The target is a bacterial glutaredoxin.

Target sequence: MKKITIYSTRICPYCVRAKNFFNKKNLEYTEIMIDRDPEQMREMMEKSGRQSVPQIFIGDYHVGGFDDLIEYDMDGKLEGLLG

Starting minibinder sequence: GKKRNSSSASDFDFLDFKDKIREGLKTESREAIIEEYKRFVREQMGDDADDEEIEEFEEKLKEVIEELLEEQ

In silico complex, binder last:
């Protein structure tokens, strides 16, 4: 199974929703907190093209934010990304 | 129709939020800013938020505010 990475901050409600989504599916994830780490913030922005959180990656594939994650799941595409 | 998923309502722009906090501290008390944020969290999380989660977000916001105040 590919690695799930979530870029988040300490004060982001939808980041919590994304983590809860993965927990309910028994999927492990790595959380990268960008609110104290300017370099990680810059890397998120370079990799995603976005300044907002959450930003979700599966392996090297950029899924997007919370709404994108839910859409992938609803379309039945999430399992394919995970491998 | 092409979806503009990069501008979702569920997005949280942390840098913009920090700028808003900096501006708010010029005219509002820290307590007022914290109460505004707690309302924002409740609106975003709806019925999924409980008091313990709100308190955790409040404590994290206090940490962010202290760090902003210490940035010179």
């Amino acid at each position: 199974m590919k690695k799930i990475t979530i870029y988040s901050t300490r004060i982001c409600p939808y980041c919590v929703r994304a983590k809860n989504f993965f927990n309910k599916k028994n999927l492990e994830y790595t959380e990268i907190m960008i609110d104290r780490d300017p370099e990680q913030m810059r890397e998120m922005m370079e990799k995603s093209g976005r300044q907002s959180v959450p930003q979700i990656f599966i392996g090297d594939y950029h899924v997007g934010g919370f709404d994108d994650l839910i859409e992938y799941d609803m379309d039945g595409k999430l399992e394919g990304l995970l491998g | 129709g092409k979806k503009r998923n990069s501008s979702s309502a569920s997005d949280f722009d942390f840098l913009d939020f920090k700028d808003k906090i900096r501006e708010g501290l010029k005219t509002e008390s820290r307590e007022a800013i914290i109460e505004e944020y707690k309302r924002f969290v409740r609106e975003q999380m709806g019925d999924d938020a409980d008091d313990e989660e709100i308190e955790e977000f409040e404590e994290k916001l206090k940490e962010v505010i202290e760090e902003l105040l210490e940035e010179q």

All structures and binding changes here come from a computational model that assesses predicted interfaces; none is measured.

## Round 1

Problem: How does p.Leu15Ala, in the binder's first helix, affect binding?

Solution: Predicted binding is reduced, and the starting design remains the running best. Leu15 rests against target Met41, whereas alanine finds no lasting partner, probably because it is too short. Binder Tyr37 also loses its hydrogen bond to the backbone of target Ile11.

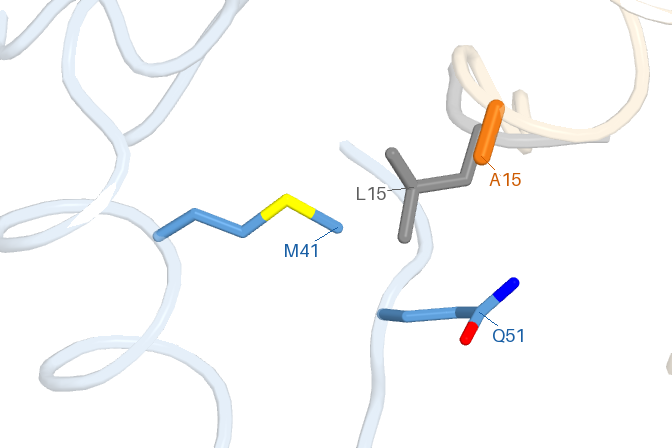
The p.Leu15Ala site, with the old side chain gray, the new one orange, and target Met41 and Gln51 blue. Here and below, any dashes link polar atoms that lie close in one sampled model; only those that persist from model to model count as bonds in the text.

## Round 2

Problem: What follows from p.Phe12Leu, in the loop before the binder's first helix?

Solution: The predicted effect is strongly negative, so Phe12 stays. It nestles against target Ile11, Cys12 and Val53 and shares a backbone hydrogen bond with Val53. The leucine variant cannot be placed reliably on the target, which suggests that the ring helps seat this loop.

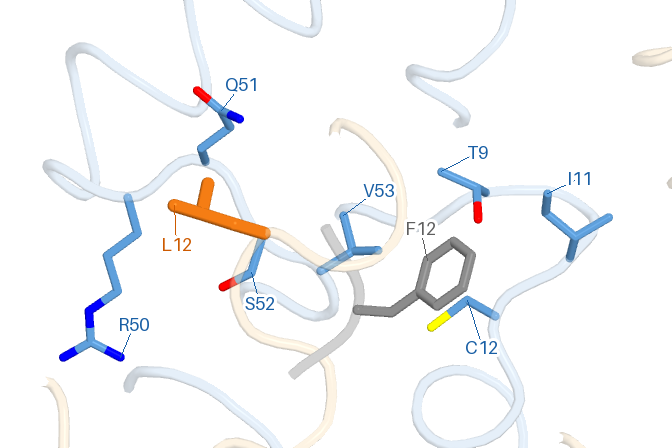
The p.Phe12Leu variant laid onto the earlier pose, near target Ile11, Cys12 and Val53.

## Round 3

Problem: How does the binder fare with p.Ser6Trp/p.Phe57Glu, in its opening loop and third helix?

Solution: It is predicted to bind more weakly, and neither substitution is kept. Position 6 has no stable target contact with either residue. Phe57 covers target Ile11, Cys12, Pro13 and Val16, a patch that glutamate only grazes. A charge plausibly suits this nonpolar surface poorly, though its effect is not isolated.

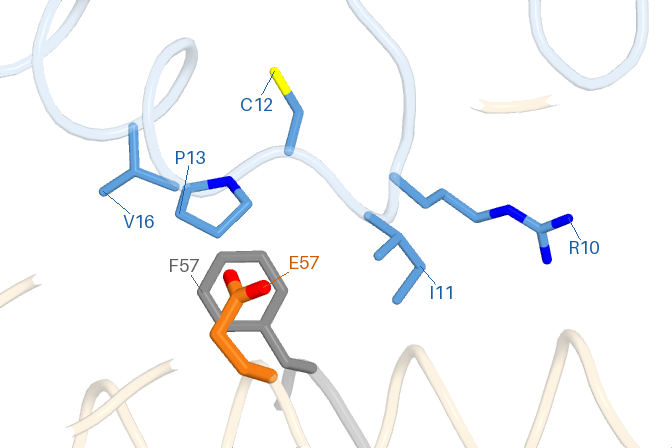
The p.Phe57Glu site with target Ile11, Cys12, Pro13 and Val16.

## Round 4

Problem: What does p.Tyr37Lys/p.Phe57Trp do in the binder's second and third helices?

Solution: Predicted binding is reduced, and the pair is dropped. Tyr37 lies against target Ile11 and hydrogen-bonds to its backbone; lysine does neither. Binder Trp57 makes its own bond to that backbone and still touches Ile11, but gives up target Cys12, Pro13 and Val16. The new bond apparently cannot offset the losses.

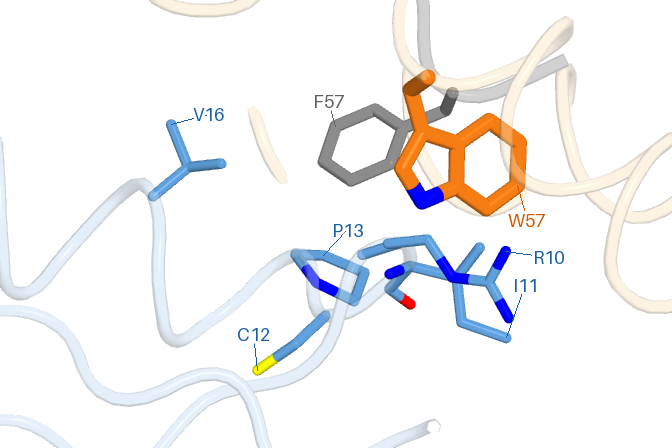
The p.Phe57Trp substitution beside target Ile11, Cys12, Pro13 and Val16.

## Round 5

Problem: What happens when p.Phe40Leu/p.Phe57Thr replaces rings in the binder's second and third helices?

Solution: Predicted binding is about unchanged, and the running best stands. Leu40 loses the ring's contact with target Pro13, and Thr57 merely brushes target Ile11. The contacts do not explain why these losses are tolerated, but the result cautions against calling Phe57 indispensable.

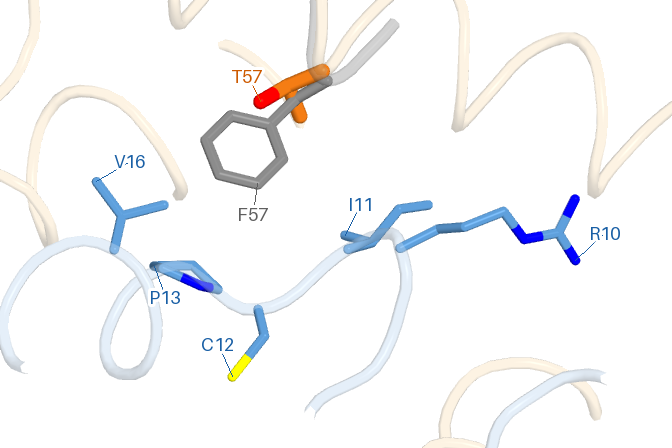
A view of p.Phe57Thr with target Ile11, Pro13 and Val16.

## Round 6

Problem: What is the effect of p.Phe14Leu, in the binder's first helix?

Solution: The variant is predicted to bind far more weakly and is discarded. Phe14 fits against target Thr9, Ile11, Ile34 and Asp35. With leucine, no dependable bound arrangement emerges, so a broad, flat ring may matter here more than hydrophobicity alone.

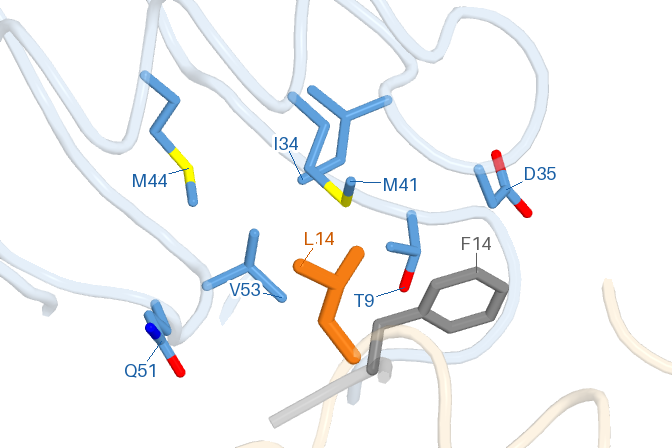
The p.Phe14Leu site with target Thr9, Ile34 and Asp35.

## Round 7

Problem: How does p.Phe40Tyr/p.Asp48Glu, in the binder's second helix and the following loop, compare with the running best?

Solution: Predicted binding is improved, and both substitutions enter the running best. Tyr40 preserves the contact with target Pro13. Glu48 retains the salt bridge to target Arg17 and now also lies against that residue, perhaps thanks to its extra methylene group. Neither substitution is tested alone, so the credit belongs to the pair.

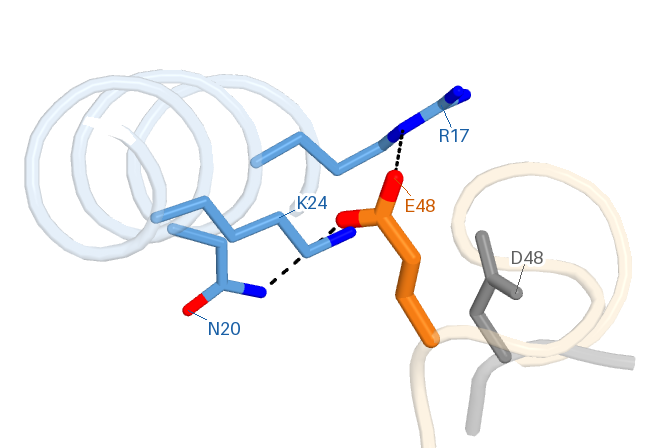
The p.Asp48Glu substitution with target Arg17, Asn20 and Lys24.

## Round 8

Problem: What comes of p.Leu15His, in the binder's first helix?

Solution: Predicted binding is sharply reduced, so leucine stays. Histidine still meets target Met41, but its polar ring may be a poorer partner for methionine. Elsewhere, binder Tyr37 loses its hydrogen bond to target Ile11, and binder Gln44 its contact with target Pro13.

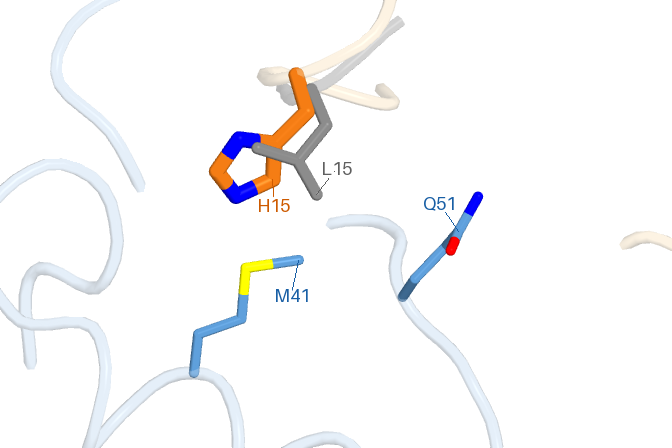
A view of p.Leu15His with target Met41 and Gln51.

## Round 9

Problem: How does the binder respond to p.Phe12Ile/p.Glu63Arg, in its opening loop and third helix?

Solution: The predicted effect is large and negative, and the pair is rejected. The variant's placement is too uncertain to read contacts from. It lacks the Phe12 ring, as in round 2, and puts a positive charge where Glu63 forms salt bridges with target Arg10 and Arg36. Either change could be responsible.

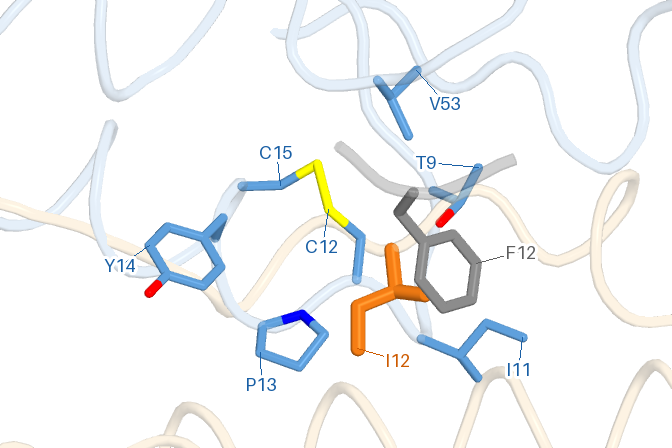
The p.Phe12Ile site laid onto the earlier pose, with target Ile11, Cys12 and Val53.

## Round 10

Problem: What does p.Tyr37Trp/p.Gln44Ile do in the binder's second helix?

Solution: The predicted effect is roughly neutral, and neither is adopted. Trp37 gives up the hydrogen bond to target Ile11 but stays against it and reaches target Pro13, possibly an even trade. Ile44, like glutamine, touches target Pro13 and Tyr14 and bonds to target Arg17 through its own backbone.

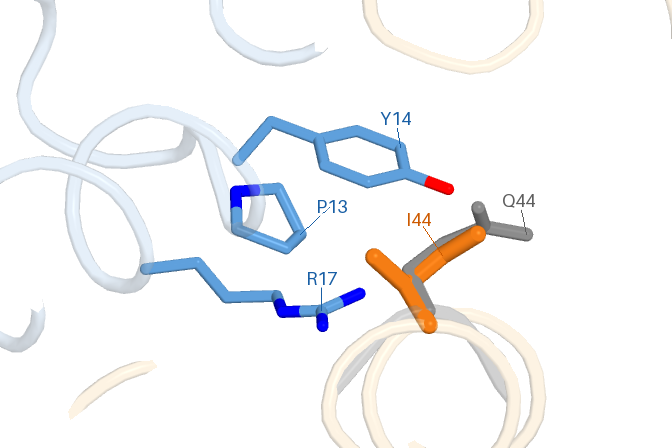
The p.Gln44Ile site with target Pro13, Tyr14 and Arg17.

## Round 11

Problem: How does p.Leu61Met, in the binder's third helix, affect binding?

Solution: This design is predicted to bind more tightly and becomes the running best. Leucine only skims target Ile11, whereas methionine settles against it. The longer, flexible side chain probably fills space around this hydrophobic residue.

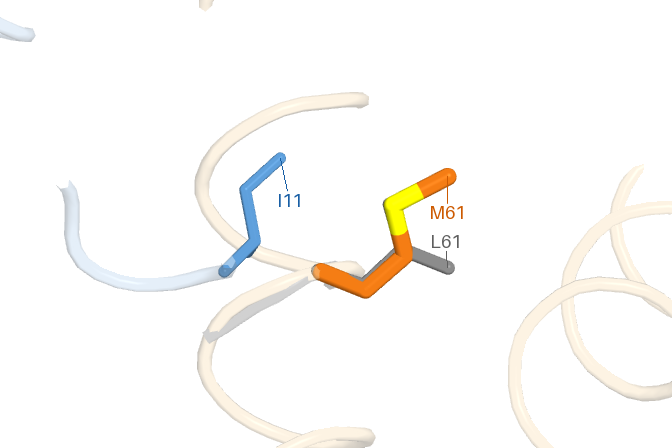
The p.Leu61Met substitution beside target Ile11.

## Round 12

Problem: What follows from p.Phe14Tyr/p.Glu53Val, in the binder's first and third helices?

Solution: The predicted effect is positive, and both are carried forward. Binder Tyr14 keeps a ring against target Thr9, Ile11 and Asp35, though no longer Ile34. Position 53 has no persistent target contact before or after, while binder Ser10 gains one with target Phe66. These shifts do not reveal which substitution helps.

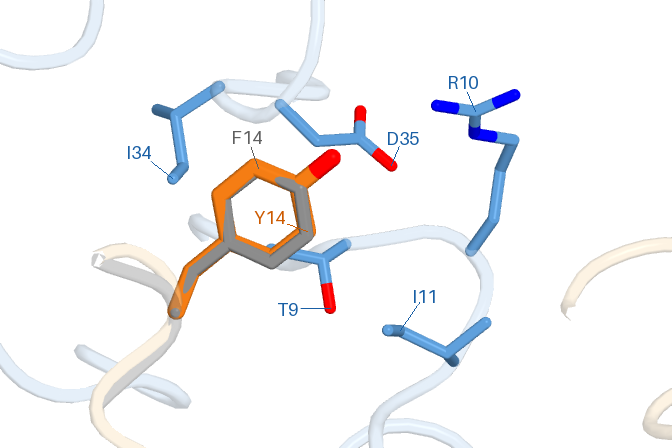
A view of p.Phe14Tyr with target Thr9, Ile11, Ile34 and Asp35.

## Round 13

Problem: How does the binder fare with p.Leu15Met/p.Glu48Arg, in its first helix and the loop after its second?

Solution: Predicted binding is greatly reduced, and the running best stands. Met15 maintains contact with target Met41. Glu48 has a salt bridge to target Arg17 and a hydrogen bond to Asn20; arginine instead brings positive charge near target Arg17 and Lys24. Repulsion is a likely cause, although Met15 may contribute.

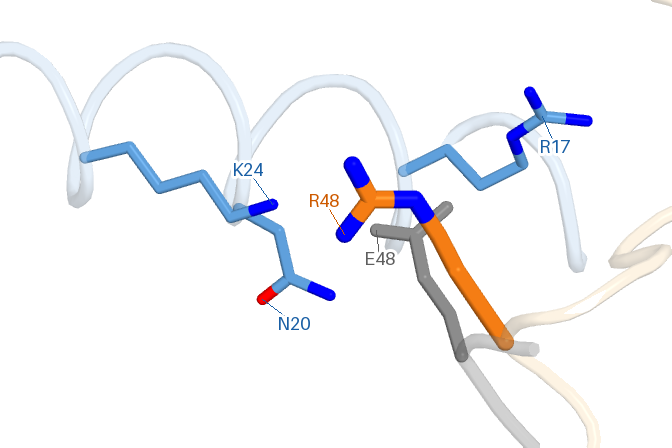
The p.Glu48Arg site with target Arg17, Asn20 and Lys24.

## Round 14

Problem: What is the effect of p.Ser10Gly/p.Phe57Leu, in the binder's opening loop and third helix?

Solution: The variant is predicted to bind more weakly and is set aside. Ser10 touches target Tyr14 and Phe66 and hydrogen-bonds to Asp67, all of which glycine only brushes. Leu57 holds on to target Ile11 but not Cys12, Pro13 or Val16. New hydrogen bonds from binder Ala9 and Gln44 seem not to compensate.

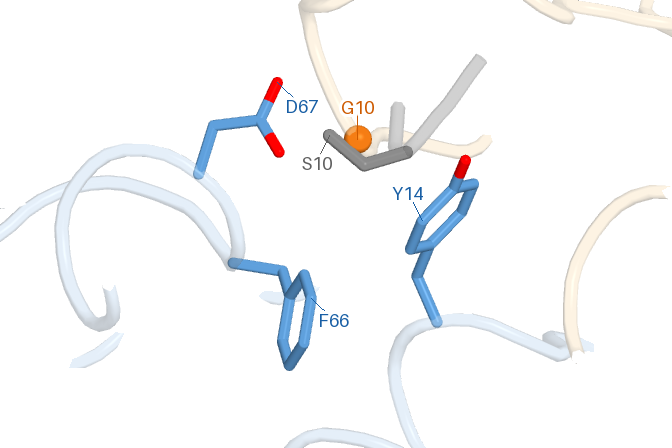
The p.Ser10Gly substitution with target Tyr14, Phe66 and Asp67.

## Round 15

Problem: What comes of p.Gln44Glu/p.Glu70Ala, in the binder's second and third helices?

Solution: Predicted binding is essentially unchanged, so neither is kept. Glu44 trades contact with target Pro13 for a hydrogen bond to target Tyr14, while its backbone still bonds to target Arg17. Position 70 does not steadily engage the target in either form.

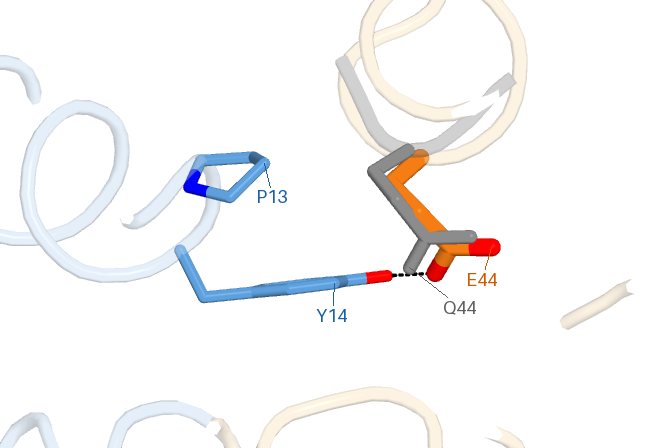
The p.Gln44Glu site with target Pro13 and Tyr14.

## Round 16

Problem: What does the binder substitution p.Gln44Glu do alone?

Solution: The predicted effect is again about neutral, and Gln44 stays. The same exchange occurs at target Pro13 and Tyr14. This suggests that round 15 hides no opposing effects, and that an added hydrogen bond need not bring a net gain.

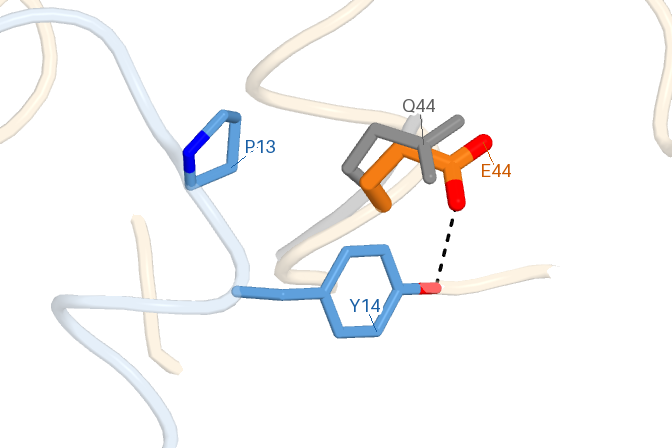
The lone p.Gln44Glu substitution beside target Pro13 and Tyr14.

## Round 17

Problem: How does p.Asp11Ser/p.Glu63Ser, in the binder's opening loop and third helix, compare with the running best?

Solution: Predicted binding is reduced, and both acidic residues stay. Asp11 rests on target Ser52, which Ser11 scarcely reaches. Ser63 hydrogen-bonds to target Arg10 and Arg36 but cannot reproduce glutamate's salt bridges. Lost charge pairing and looser loop contact may both matter.

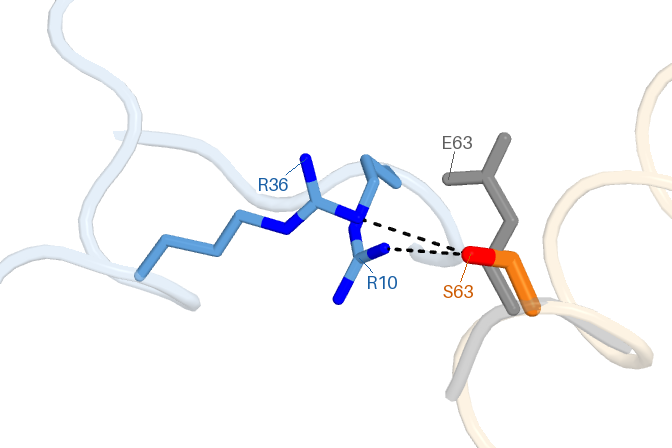
A view of p.Glu63Ser with target Arg10 and Arg36.

## Round 18

Problem: What happens with p.Ala9Pro/p.Val41Ile, in the binder's opening loop and second helix?

Solution: Predicted binding is about the same, and the pair is not adopted. Pro9, like alanine, only grazes target Tyr14. The larger Ile41 sits more fully against target Pro13, and binder Arg4 meets target Asp67, but these additions bring no clear benefit.

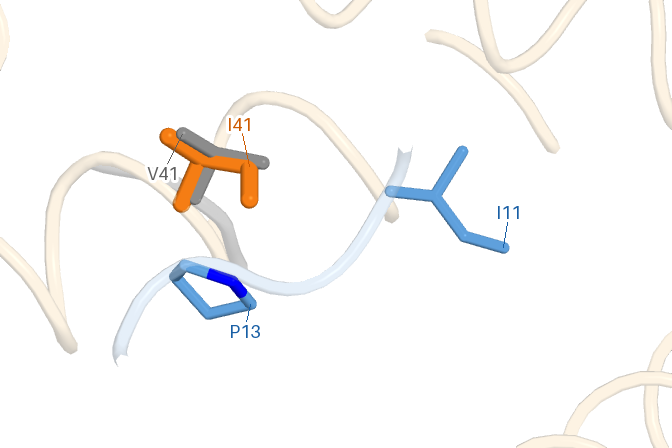
The p.Val41Ile site with target Ile11 and Pro13.

## What the target wants

The best design overall carries p.Phe14Tyr/p.Phe40Tyr/p.Asp48Glu/p.Glu53Val/p.Leu61Met. It is predicted to bind far more tightly than the start, with a confidently modelled interface.

Final sequence: GKKRNSSSASDFDYLDFKDKIREGLKTESREAIIEEYKRYVREQMGDEADDEVIEEFEEKMKEVIEELLEEQ

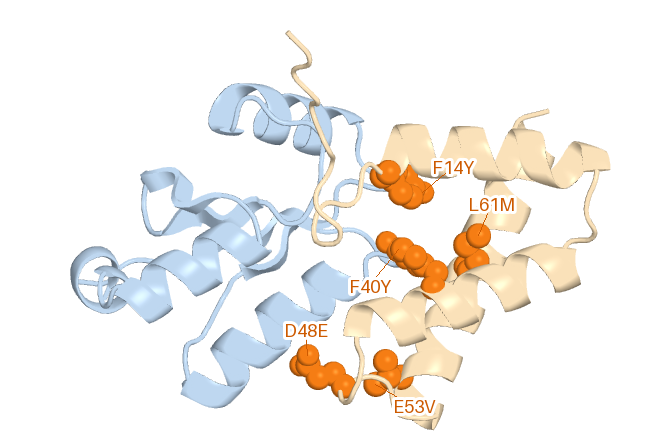
The whole final complex, with the target pale blue, the binder pale orange and side chains that differ from the start as orange spheres.

The predictions favor a hydrophobic cover over target Ile11, Cys12 and Pro13. Binder Phe12 and an aromatic ring at position 14 appear central, since leucine at either site is very costly. Met61 improves the fit around target Ile11, alongside binder Phe17, Tyr37 and Val64, while binder Tyr40 and Met45 meet target Pro13. Binder Phe57 spans the patch and is a sensible choice, although one paired replacement is tolerated. Against target Met41, leucine is favored at binder position 15.

Around this core, the predictions favor acidic side chains facing the target's arginines: binder Glu48 for Arg17, and binder Glu63 and Glu67 for Arg10 and Arg36. They also support keeping binder Ser10 and Asp11 against target Asp67 and Ser52, though only paired substitutions test them. Binder position 44 accepts varied side chains, perhaps because its bond to target Arg17 uses the backbone.

The changes to avoid, by these predictions, are removing the ring at binder position 12 or 14, placing a small or polar residue at 15, and setting positive charges opposite the target's arginines.